# Mutating a nanobody against bacterial SsrA-binding protein

The target was bacterial SsrA-binding protein, with this sequence: MVRKNNNNKATENRKARHLYNILETHEAGIALKGTEVKSLRAGKANLQDAYARVEKGELLLYNMHISPYEQGNMFNHEPKRERKLLMHKQEINRLMGQTQEKGLTLVPLKVYFKAGKAKVALAVAKGKQLHDKRRTLAEKDAKRQMERALKDQQYR

The starting binder was a nanobody of 126 residues: QVQLQESGGGLVQPGGSLRLSCAASGFTLSSGNSYWVRQAPEKGLEWVSTIFRVEGQKYYKDSVKGRFTVSRDNAKNTLYLQMNSLKPEDAAQYYCAKEVYEYTSDPFDLEVKDYRGQGTQVTVSS

This is the structural model for those sequences.
């Protein structure tokens, strides 16, 4: 039996499959600081409360915790700082429609290394237990955000 | 081309207040997260506060919560740190810092680099 001491180590959102019905999975890049890459390789990251949103044409990841790397010298970072996910523009636009019109959630399932670069498996997901009032309000808010986004595109 | 210039430091009594400013040029502060760090003599850099780019959420080191407030004025492209109820342990060189996205040769290969200014000194003495 070969033990993996590998650079492809991933962190996983182990509760996501329990909390959500996974409808689609996408691979995204993630813009990280060098100290964050080191912390990820050391297994010091947590996806439990993480989610993503499309805002102003960008795909952003929130609440992913990456612990400070103890030998980092210049700047310690906020462990849950917002992070940019990297995906083709057409795919980001499709995700915006799915989350705003259909009330779906973007949830990171895992972070892994591919060809030396960090990648995120991002799910389009639906919660298994929804409250009807919250769902109705979320749908109204998504519609308003869509209308504002169309106006912003028109005037940019 | 990215430049950050801190100001507003000085000598203050314990319990006093200072407002630090960080004027940015060569980029828009709203293009990435901004934060304050500090360094006391013979100590490493210590994170103080962060303001997120998009949602504008604010985070603070526990020892400054309730006393310090970070804010950003996008029209002036300026970051602020309002420091109240200052204590001797708050004395340090304060730096503002900005996360900047830098492309490599691949549009799906971005790095986040930090830029900081030269700092402004805060001294607290009775």
């Amino acid at each position: 039996m070969v033990r993996k001491n590998n650079n492809n180590k991933a962190t996983e959102n182990r509760k996501a499959r329990h909390l959500y019905n996974i409808l689609e999975t996408h691979e995204a890049g993630i813009a990280l600081k060098g100290t964050e890459v080191k912390s990820l390789r050391a297994g010091k990251a947590n996806l439990q409360d993480a989610y993503a949103r499309v805002e102003k044409g960008e795909l952003l990841l929130y609440n992913m915790h990456i612990s400070p790397y103890e030998q980092g010298n210049m700047f310690n970072h906020e462990p849950k700082r917002e992070r940019k996910l990297l995906m083709h523009k057409q795919e980001i636009n499709r995700l915006m429609g799915q989350t705003q019109e259909k009330g779906l959630t973007l949830v990171p399932l895992k972070v892994y290394f591919k060809a030396g670069k960090a990648k995120v498996a991002l799910a389009v997901a639906k919660g298994k237990q929804l409250h009807d009032k919250r769902r109705t309000l979320a749908e109204k808010d998504a519609k308003r955000q869509m209308e504002r986004a169309l106006k912003d595109q028109q005037y940019r | 081309q990215v430049q950050l210039q801190e100001s507003g430091g000085g000598l203050v009594q314990p319990g006093g207040s200072l407002r630090l400013s960080c004027a940015a040029s060569g980029f828009t502060l709203s293009s990435g997260n901004s934060y304050w760090v500090r360094q006391a003599p013979e100590k490493g850099l210590e994170w103080v506060s962060t303001i997120f780019r998009v949602e504008g959420q604010k985070y603070y080191k526990d020892s400054v919560k309730g006393r310090f407030t970070v804010s950003r004025d996008n029209a002036k492209n300026t970051l602020y740190l309002q420091m109240n109820s200052l204590k001797p342990e708050d004395a340090a060189q304060y730096y503002c810092a900005k996360e900047v996205y830098e492309y490599t040769s691949d549009p799906f290969d971005l790095e986040v680099k930090d830029y900081r200014g030269q700092g402004t000194q805060v001294t607290v003495s009775s």

Residues are numbered sequentially along each chain, without an antibody numbering scheme. Nothing was measured at the bench: all structures and effects on binding were computed.

The site spanned strands and neighbouring loops of the target. It offered nonpolar residues such as Leu60, Phe75 and Leu86, acidic ones such as Glu58, Glu78 and Glu82, and basic ones such as Lys33, Arg81, Lys84 and Lys117. The nanobody's CDR2 loop lay near target Glu58 and Glu82, its long CDR3 reached from target Lys33 to Lys117, and its framework met target Phe75 and Glu78.

Each candidate was made from, and compared with, the best design so far, called the reference. Mutations always refer to the binder.

## 1. Tyr35Asn

Tyr35Asn likely made the nanobody a looser binder than the starting design, which remained the reference. In CDR1, Tyr35 had only grazed target Lys33 and Phe75, yet the asparagine variant could not be placed reliably on the target. Such light contacts did not explain the loss, although the ring may have supported the neighbouring binder loops.

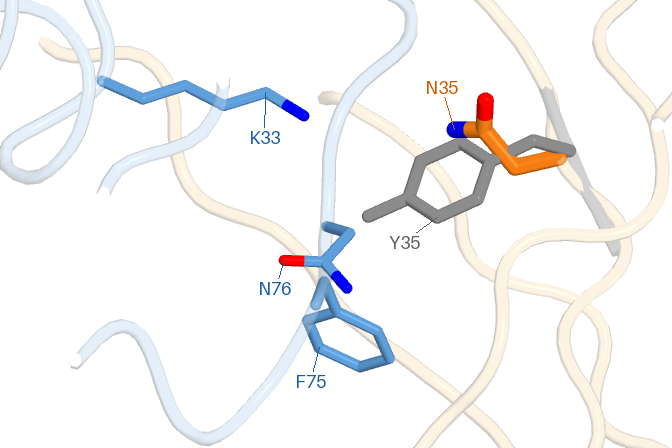
Tyr35Asn laid onto the earlier design's pose, with the old side chain gray, the new one orange, and target Lys33, Phe75 and Asn76 blue. Each close-up shows one of several predicted models, with close polar atoms joined by dashes; the discussion ignores those that don't recur across predictions.

## 2. Tyr59Phe

This candidate carried Tyr59Phe in CDR2, and its predicted affinity decreased. Tyr59 had made only glancing contact with target Glu78, and with phenylalanine the binding pose became uncertain. The two residues differ by a hydroxyl, so a polar tip may have been useful beside this acidic loop of the target. Tyrosine was kept.

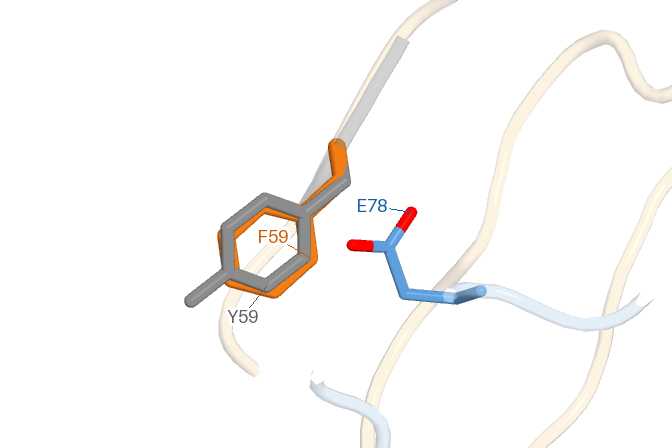
Tyr59Phe laid onto the earlier design's pose, beside target Glu78.

## 3. Leu110Ala

With Leu110Ala introduced, the predicted affinity rose sharply. In CDR3, Leu110 had rested against target Lys84 and Leu86, whereas alanine only brushed target Ile30, Ala31, Leu32 and Leu86. Binder Tyr103 now hydrogen-bonded to target Lys84 and packed against Leu86, and binder Arg53 gained packing against target Glu82.

Because Tyr103 took over the leucine's two partners, the smaller side chain probably made room for a better arrangement of the loop. A residue can make contacts and still be in the way. This candidate became the reference.

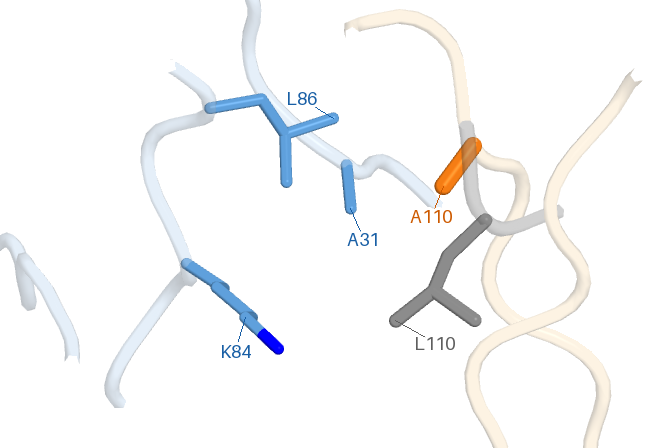
Leu110Ala with target Ala31, Lys84 and Leu86.

## 4. Tyr35Leu and Asp114Gln

In the modelled complex, the variant with Tyr35Leu and Asp114Gln bound less favorably than the reference. Binder Tyr35 had by now settled against target Phe75, but leucine found no lasting contact. In CDR3, Asp114 had formed a salt bridge with target Lys33, while the neutral glutamine lay against target Phe75 instead.

The pose shifted, costing binder Asn33 its hydrogen bond to the backbone of target Glu82 and binder Glu99 its packing against target Arg81. Either the lost ring or the lost charge could have been responsible, and both mutations were dropped.

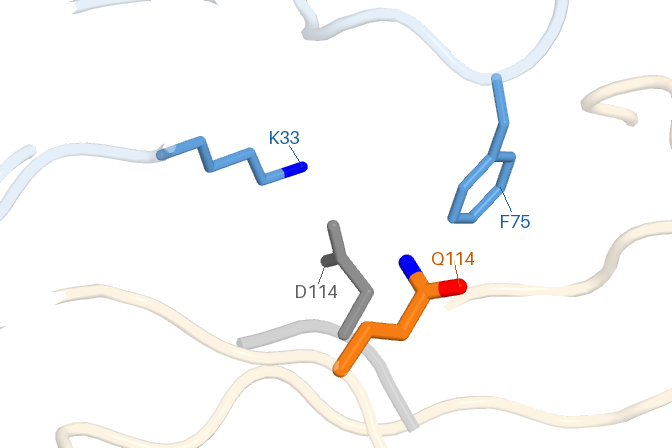
Asp114Gln with target Lys33 and Phe75.

## 5. Phe108Trp and Asp114Asn

Phe108Trp with Asp114Asn was predicted to be strongly unfavorable. In the reference CDR3, Phe108 lay against target Leu86, Met87 and His88, and Asp114 paired with target Lys33. The variant had no dependable pose from which to read new contacts. A bulkier ring and a missing charge were both plausible causes, and neither mutation was retained.

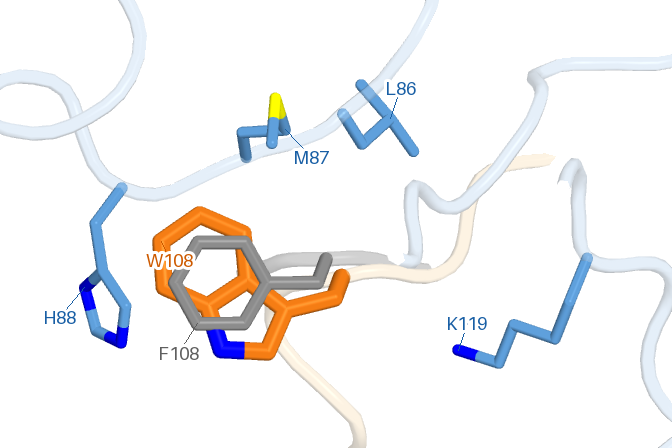
Phe108Trp with target Leu86, Met87, His88 and Lys119.

## 6. Gln57Lys

Gln57Lys likely left binding neither tighter nor looser. In CDR2, Gln57 had no consistent partner, and lysine just reached target Tyr62. Binder Arg53 lost its packing against target Glu82 at no evident net cost. The added charge formed no salt bridge, which may be why it brought no benefit. The reference stayed as it was.

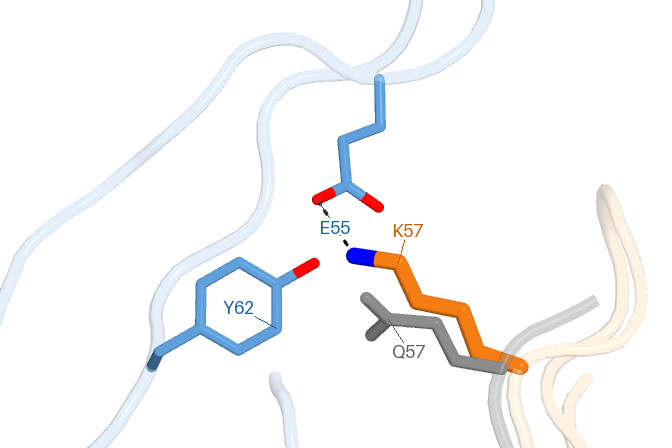
Gln57Lys near target Glu55 and Tyr62, with the old binder laid onto the new pose.

## 7. Asn33Tyr and Val54Asn

The next candidate combined Asn33Tyr in CDR1 with Val54Asn in CDR2, and its computed affinity decreased. Binder Asn33 had hydrogen-bonded to the backbone of target Glu82; tyrosine leaned on target Arg81 instead. Binder Val54 had packed against target Glu55 and Leu60, contacts that the polar asparagine did not hold. The pose moved, and framework Val37 lost its packing against target Phe75. Each mutation removed an interaction, so neither could be singled out, and both were discarded.

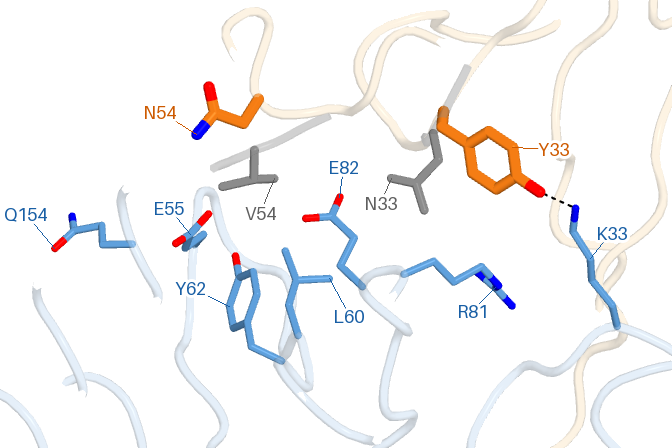
Asn33Tyr and Val54Asn with target residues including Glu55, Leu60, Arg81 and Glu82.

## 8. Tyr103Arg

Once Tyr103Arg was introduced in CDR3, the predicted affinity fell. Tyrosine had offered a hydrogen bond to target Lys84 and packing against target Leu86. Arginine instead put a positive charge close to that lysine, where repulsion probably added to the cost of the missing contacts. In the shifted pose, binder Phe108 gained a backbone hydrogen bond to target Lys119, while binder Asn33 lost its bond to target Glu82. Tyr103 stayed.

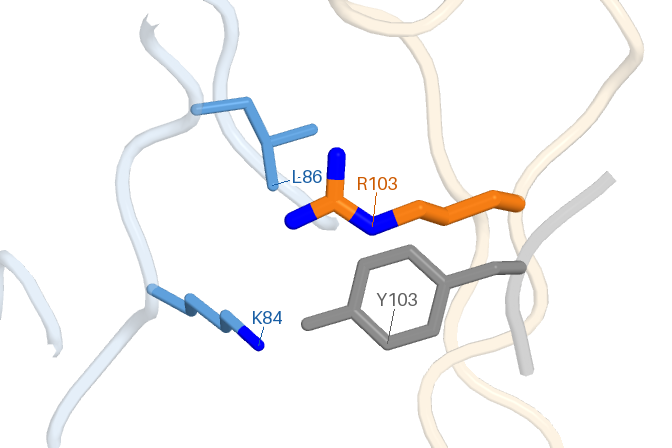
Tyr103Arg with target Lys84 and Leu86.

## 9. Pro107Tyr

The Pro107Tyr variant was modelled to bind less favorably than the reference. Pro107, in CDR3, had lightly touched target Leu86, and tyrosine made no persistent contact. Binder Asp109 gained a salt bridge with target Lys119, so the contacts gave little reason for a loss. Proline restricts the backbone and may have helped hold the loop in shape. It was kept.

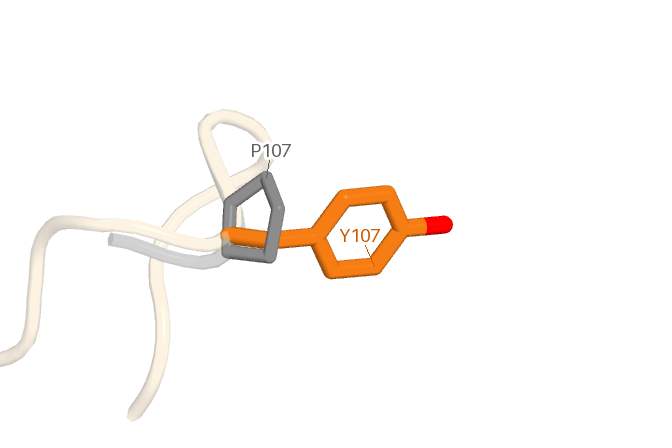
Pro107Tyr, with no target residue close enough to be drawn.

## 10. Phe52Gly and Glu111Gly

Together, Phe52Gly and Glu111Gly were predicted to be favorable. In CDR2, Phe52 had packed against target Arg81 and Glu82, whereas glycine scarcely reached Glu82. Position 111 in CDR3 grazed target Leu32 both before and after. Binder Asp106 recovered a salt bridge with target Lys117 that the starting design had made, while packing was lost between binder Arg53 and target Glu82, and between binder Tyr103 and target Leu86.

The glycines may have let the loops settle more comfortably, but the contacts did not clearly explain the gain, and neither mutation was tried alone. Both joined Leu110Ala in the new reference.

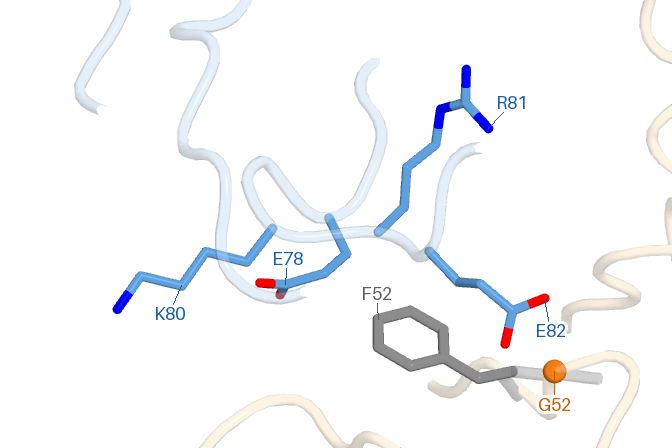
Phe52Gly with target Glu78, Lys80, Arg81 and Glu82.

## 11. Pro107Tyr in the new reference

Pro107Tyr likely loosened binding in this background too. The proline's faint contact with target Leu86 disappeared, the tyrosine found no stable partner, and binder Asp106 lost its salt bridge with target Lys117. That effect on the adjacent residue fitted the idea that proline shaped this part of CDR3. The mutation was again dropped.

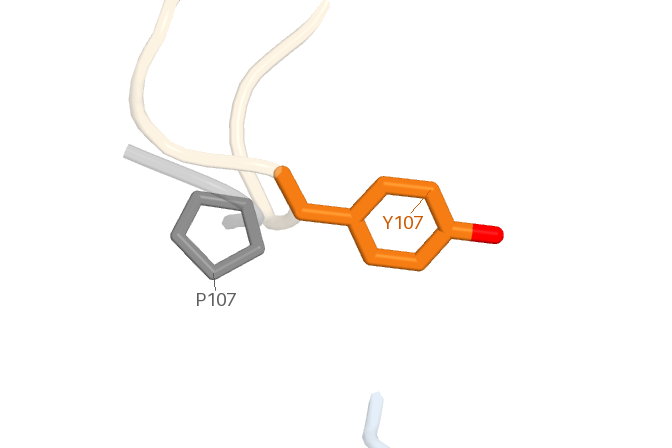
Pro107Tyr in the new background, with no target residue near enough to show.

## 12. Phe108Trp and Asp109Asn

This candidate carried Phe108Trp and Asp109Asn in CDR3, and its predicted affinity was lower than the reference's. Tryptophan kept the phenylalanine's contacts with target Leu86, Met87 and His88 and added Ala28. Asparagine packed against target Lys117 as aspartate had, and framework Trp47 gained contact with target Phe75.

The extra contacts therefore did not account for the result. Removing a negative charge near a target lysine may have hurt, or the larger ring may have fitted poorly. Neither mutation was carried forward.

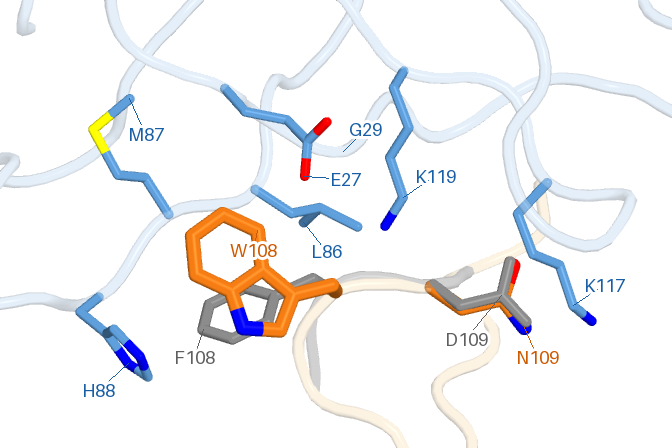
Phe108Trp and Asp109Asn with target residues including Leu86, Met87, His88 and Lys117.

## 13. Asp106Glu

With Asp106Glu in CDR3, the computed affinity held about steady. The aspartate's salt bridge with target Lys117 gave way to a marginal contact from the longer glutamate. Perhaps a negative charge nearby was enough, or perhaps the bridge had contributed little. The reference kept Asp106.

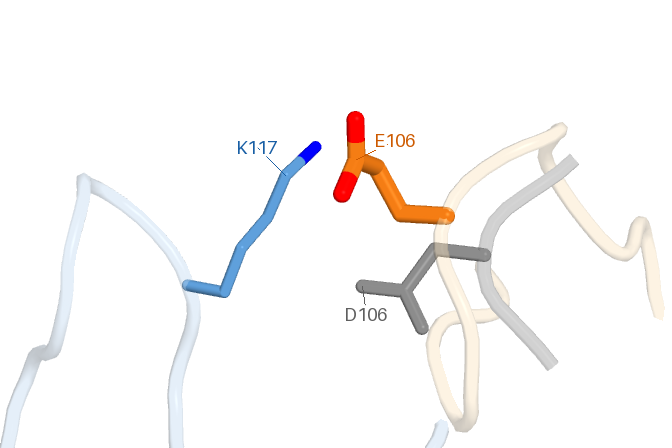
Asp106Glu with target Lys117.

## 14. Arg53Tyr

In the modelled complex, the Arg53Tyr variant bound more favorably than the reference. Binder Arg53, in CDR2, had formed salt bridges with target Glu58 and Glu82, but also sat near the positive charge of target Lys84. Tyrosine packed against target Glu58 and Leu60 and preserved the backbone hydrogen bond to Glu82. Binder Tyr59 also gained a hydrogen bond to target Glu82.

Salt bridges at a protein surface compete with water and can be worth less than they appear. Here, ring packing, relief of repulsion and the new bond plausibly outweighed them. This candidate became the reference.

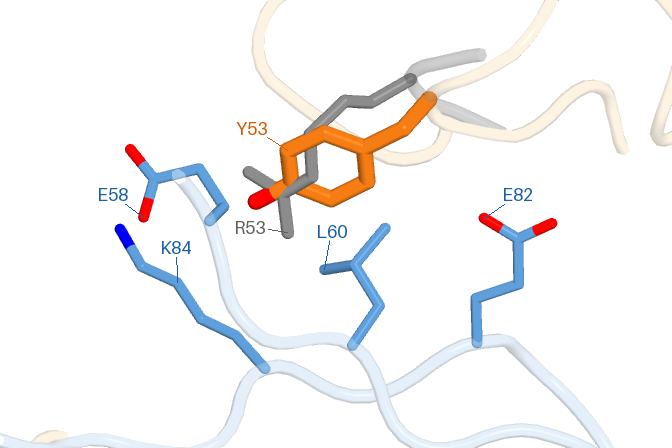
Arg53Tyr with target Glu58, Leu60, Glu82 and Lys84.

## 15. Asn33Ser and Tyr53Arg

Asn33Ser with the reversion Tyr53Arg was predicted to be unfavorable. In CDR1, the shorter serine lost the asparagine's hydrogen bond to the backbone of target Glu82. Arginine restored the salt bridge with target Glu58, along with the like-charge approach to target Lys84, and binder Tyr59 lost its hydrogen bond to target Glu82. Given the previous candidate, the reversion could have sufficed to cause the loss, leaving the serine's share unknown. The reference was unchanged.

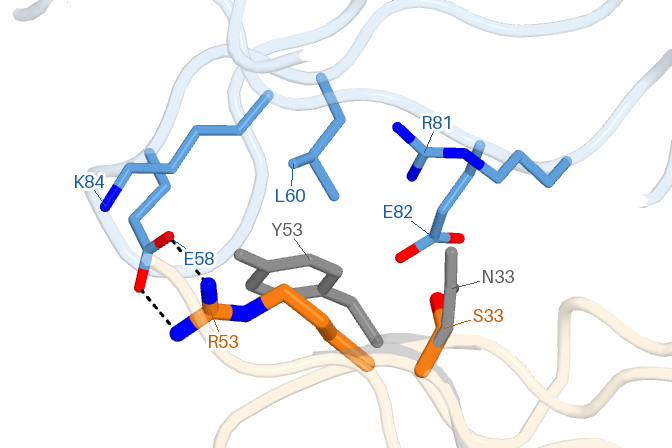
Tyr53Arg and Asn33Ser with target Glu58, Leu60, Arg81, Glu82 and Lys84.

## 16. Tyr59Gln and Asp114Thr

Tyr59Gln with Asp114Thr likely made the nanobody a much looser binder. Binder Tyr59 had packed against target Glu78 and Glu82 and hydrogen-bonded to the latter; glutamine merely skimmed Glu78. Threonine exchanged the aspartate's salt bridge with target Lys33 for contact with target Phe75. Framework Trp47 lost its packing against target Glu78, although binder Phe108 gained a backbone hydrogen bond to target Lys119. Weakening CDR2 and CDR3 contacts at once may explain the large loss. Both mutations were discarded.

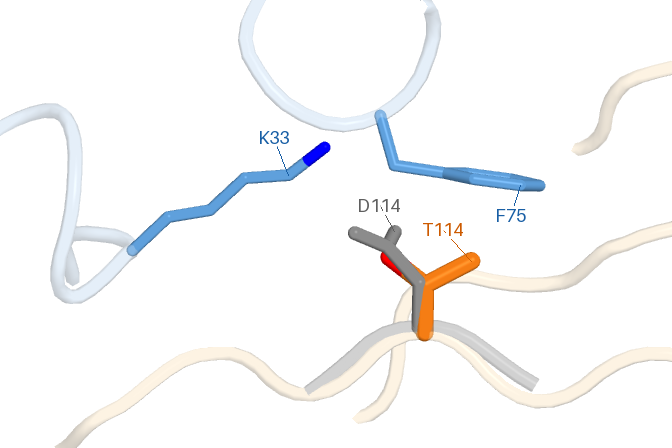
Asp114Thr with target Lys33 and Phe75.

## The final design

The best design overall was candidate 14, carrying Phe52Gly, Arg53Tyr, Leu110Ala and Glu111Gly. It was predicted to bind far better than the starting nanobody, and its interface was modelled with confidence.

Its sequence was: QVQLQESGGGLVQPGGSLRLSCAASGFTLSSGNSYWVRQAPEKGLEWVSTIGYVEGQKYYKDSVKGRFTVSRDNAKNTLYLQMNSLKPEDAAQYYCAKEVYEYTSDPFDAGVKDYRGQGTQVTVSS

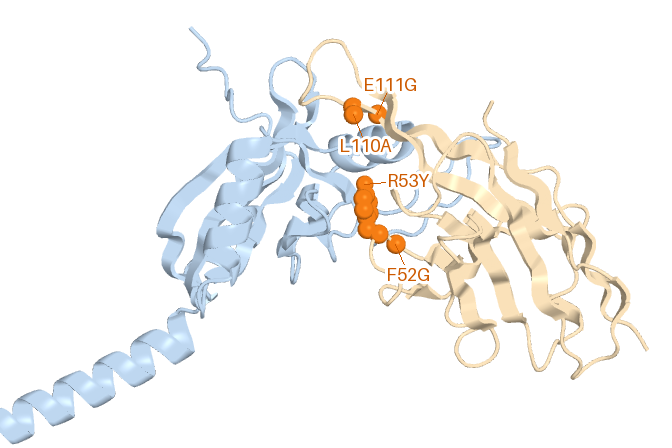
The whole final complex, with the target pale blue, the binder pale orange, and side chains that differ from the start as orange spheres.

## What this target wants from a binder

Around target Glu58, Leu60, Glu78 and Glu82, the predictions favored tyrosines at binder positions 53 and 59, combining packing with hydrogen bonds. Binder Asn33 bonded to the target backbone there, while Val54 and framework Leu45 and Trp47 supplied further packing at the site.

Along CDR3, the favored designs met basic target residues with acids: binder Glu99 and Asp114 at target Lys33, Glu99 also at target Arg81, and binder Asp106 and Asp109 near target Lys117. Glutamate served about as well at position 106. Binder Tyr101 and Tyr103 engaged target Lys84, binder Phe108 covered target Leu86 to His88, and binder Val112 paired backbone to backbone with target Leu32. The predictions also favored small residues in the binder, most clearly alanine at 110, and glycines at 52 and 111 as a pair.

They disfavored arginine near target Lys84, whether at binder position 53 or 103, as well as tyrosine in place of binder Pro107 and the replacements tried for binder Tyr35 and Tyr59. Every candidate that neutralized binder Asp114 or enlarged Phe108 to tryptophan also fared worse. Those mutations always came with another, so the predictions supported keeping that acid and that smaller ring without establishing what each was worth alone.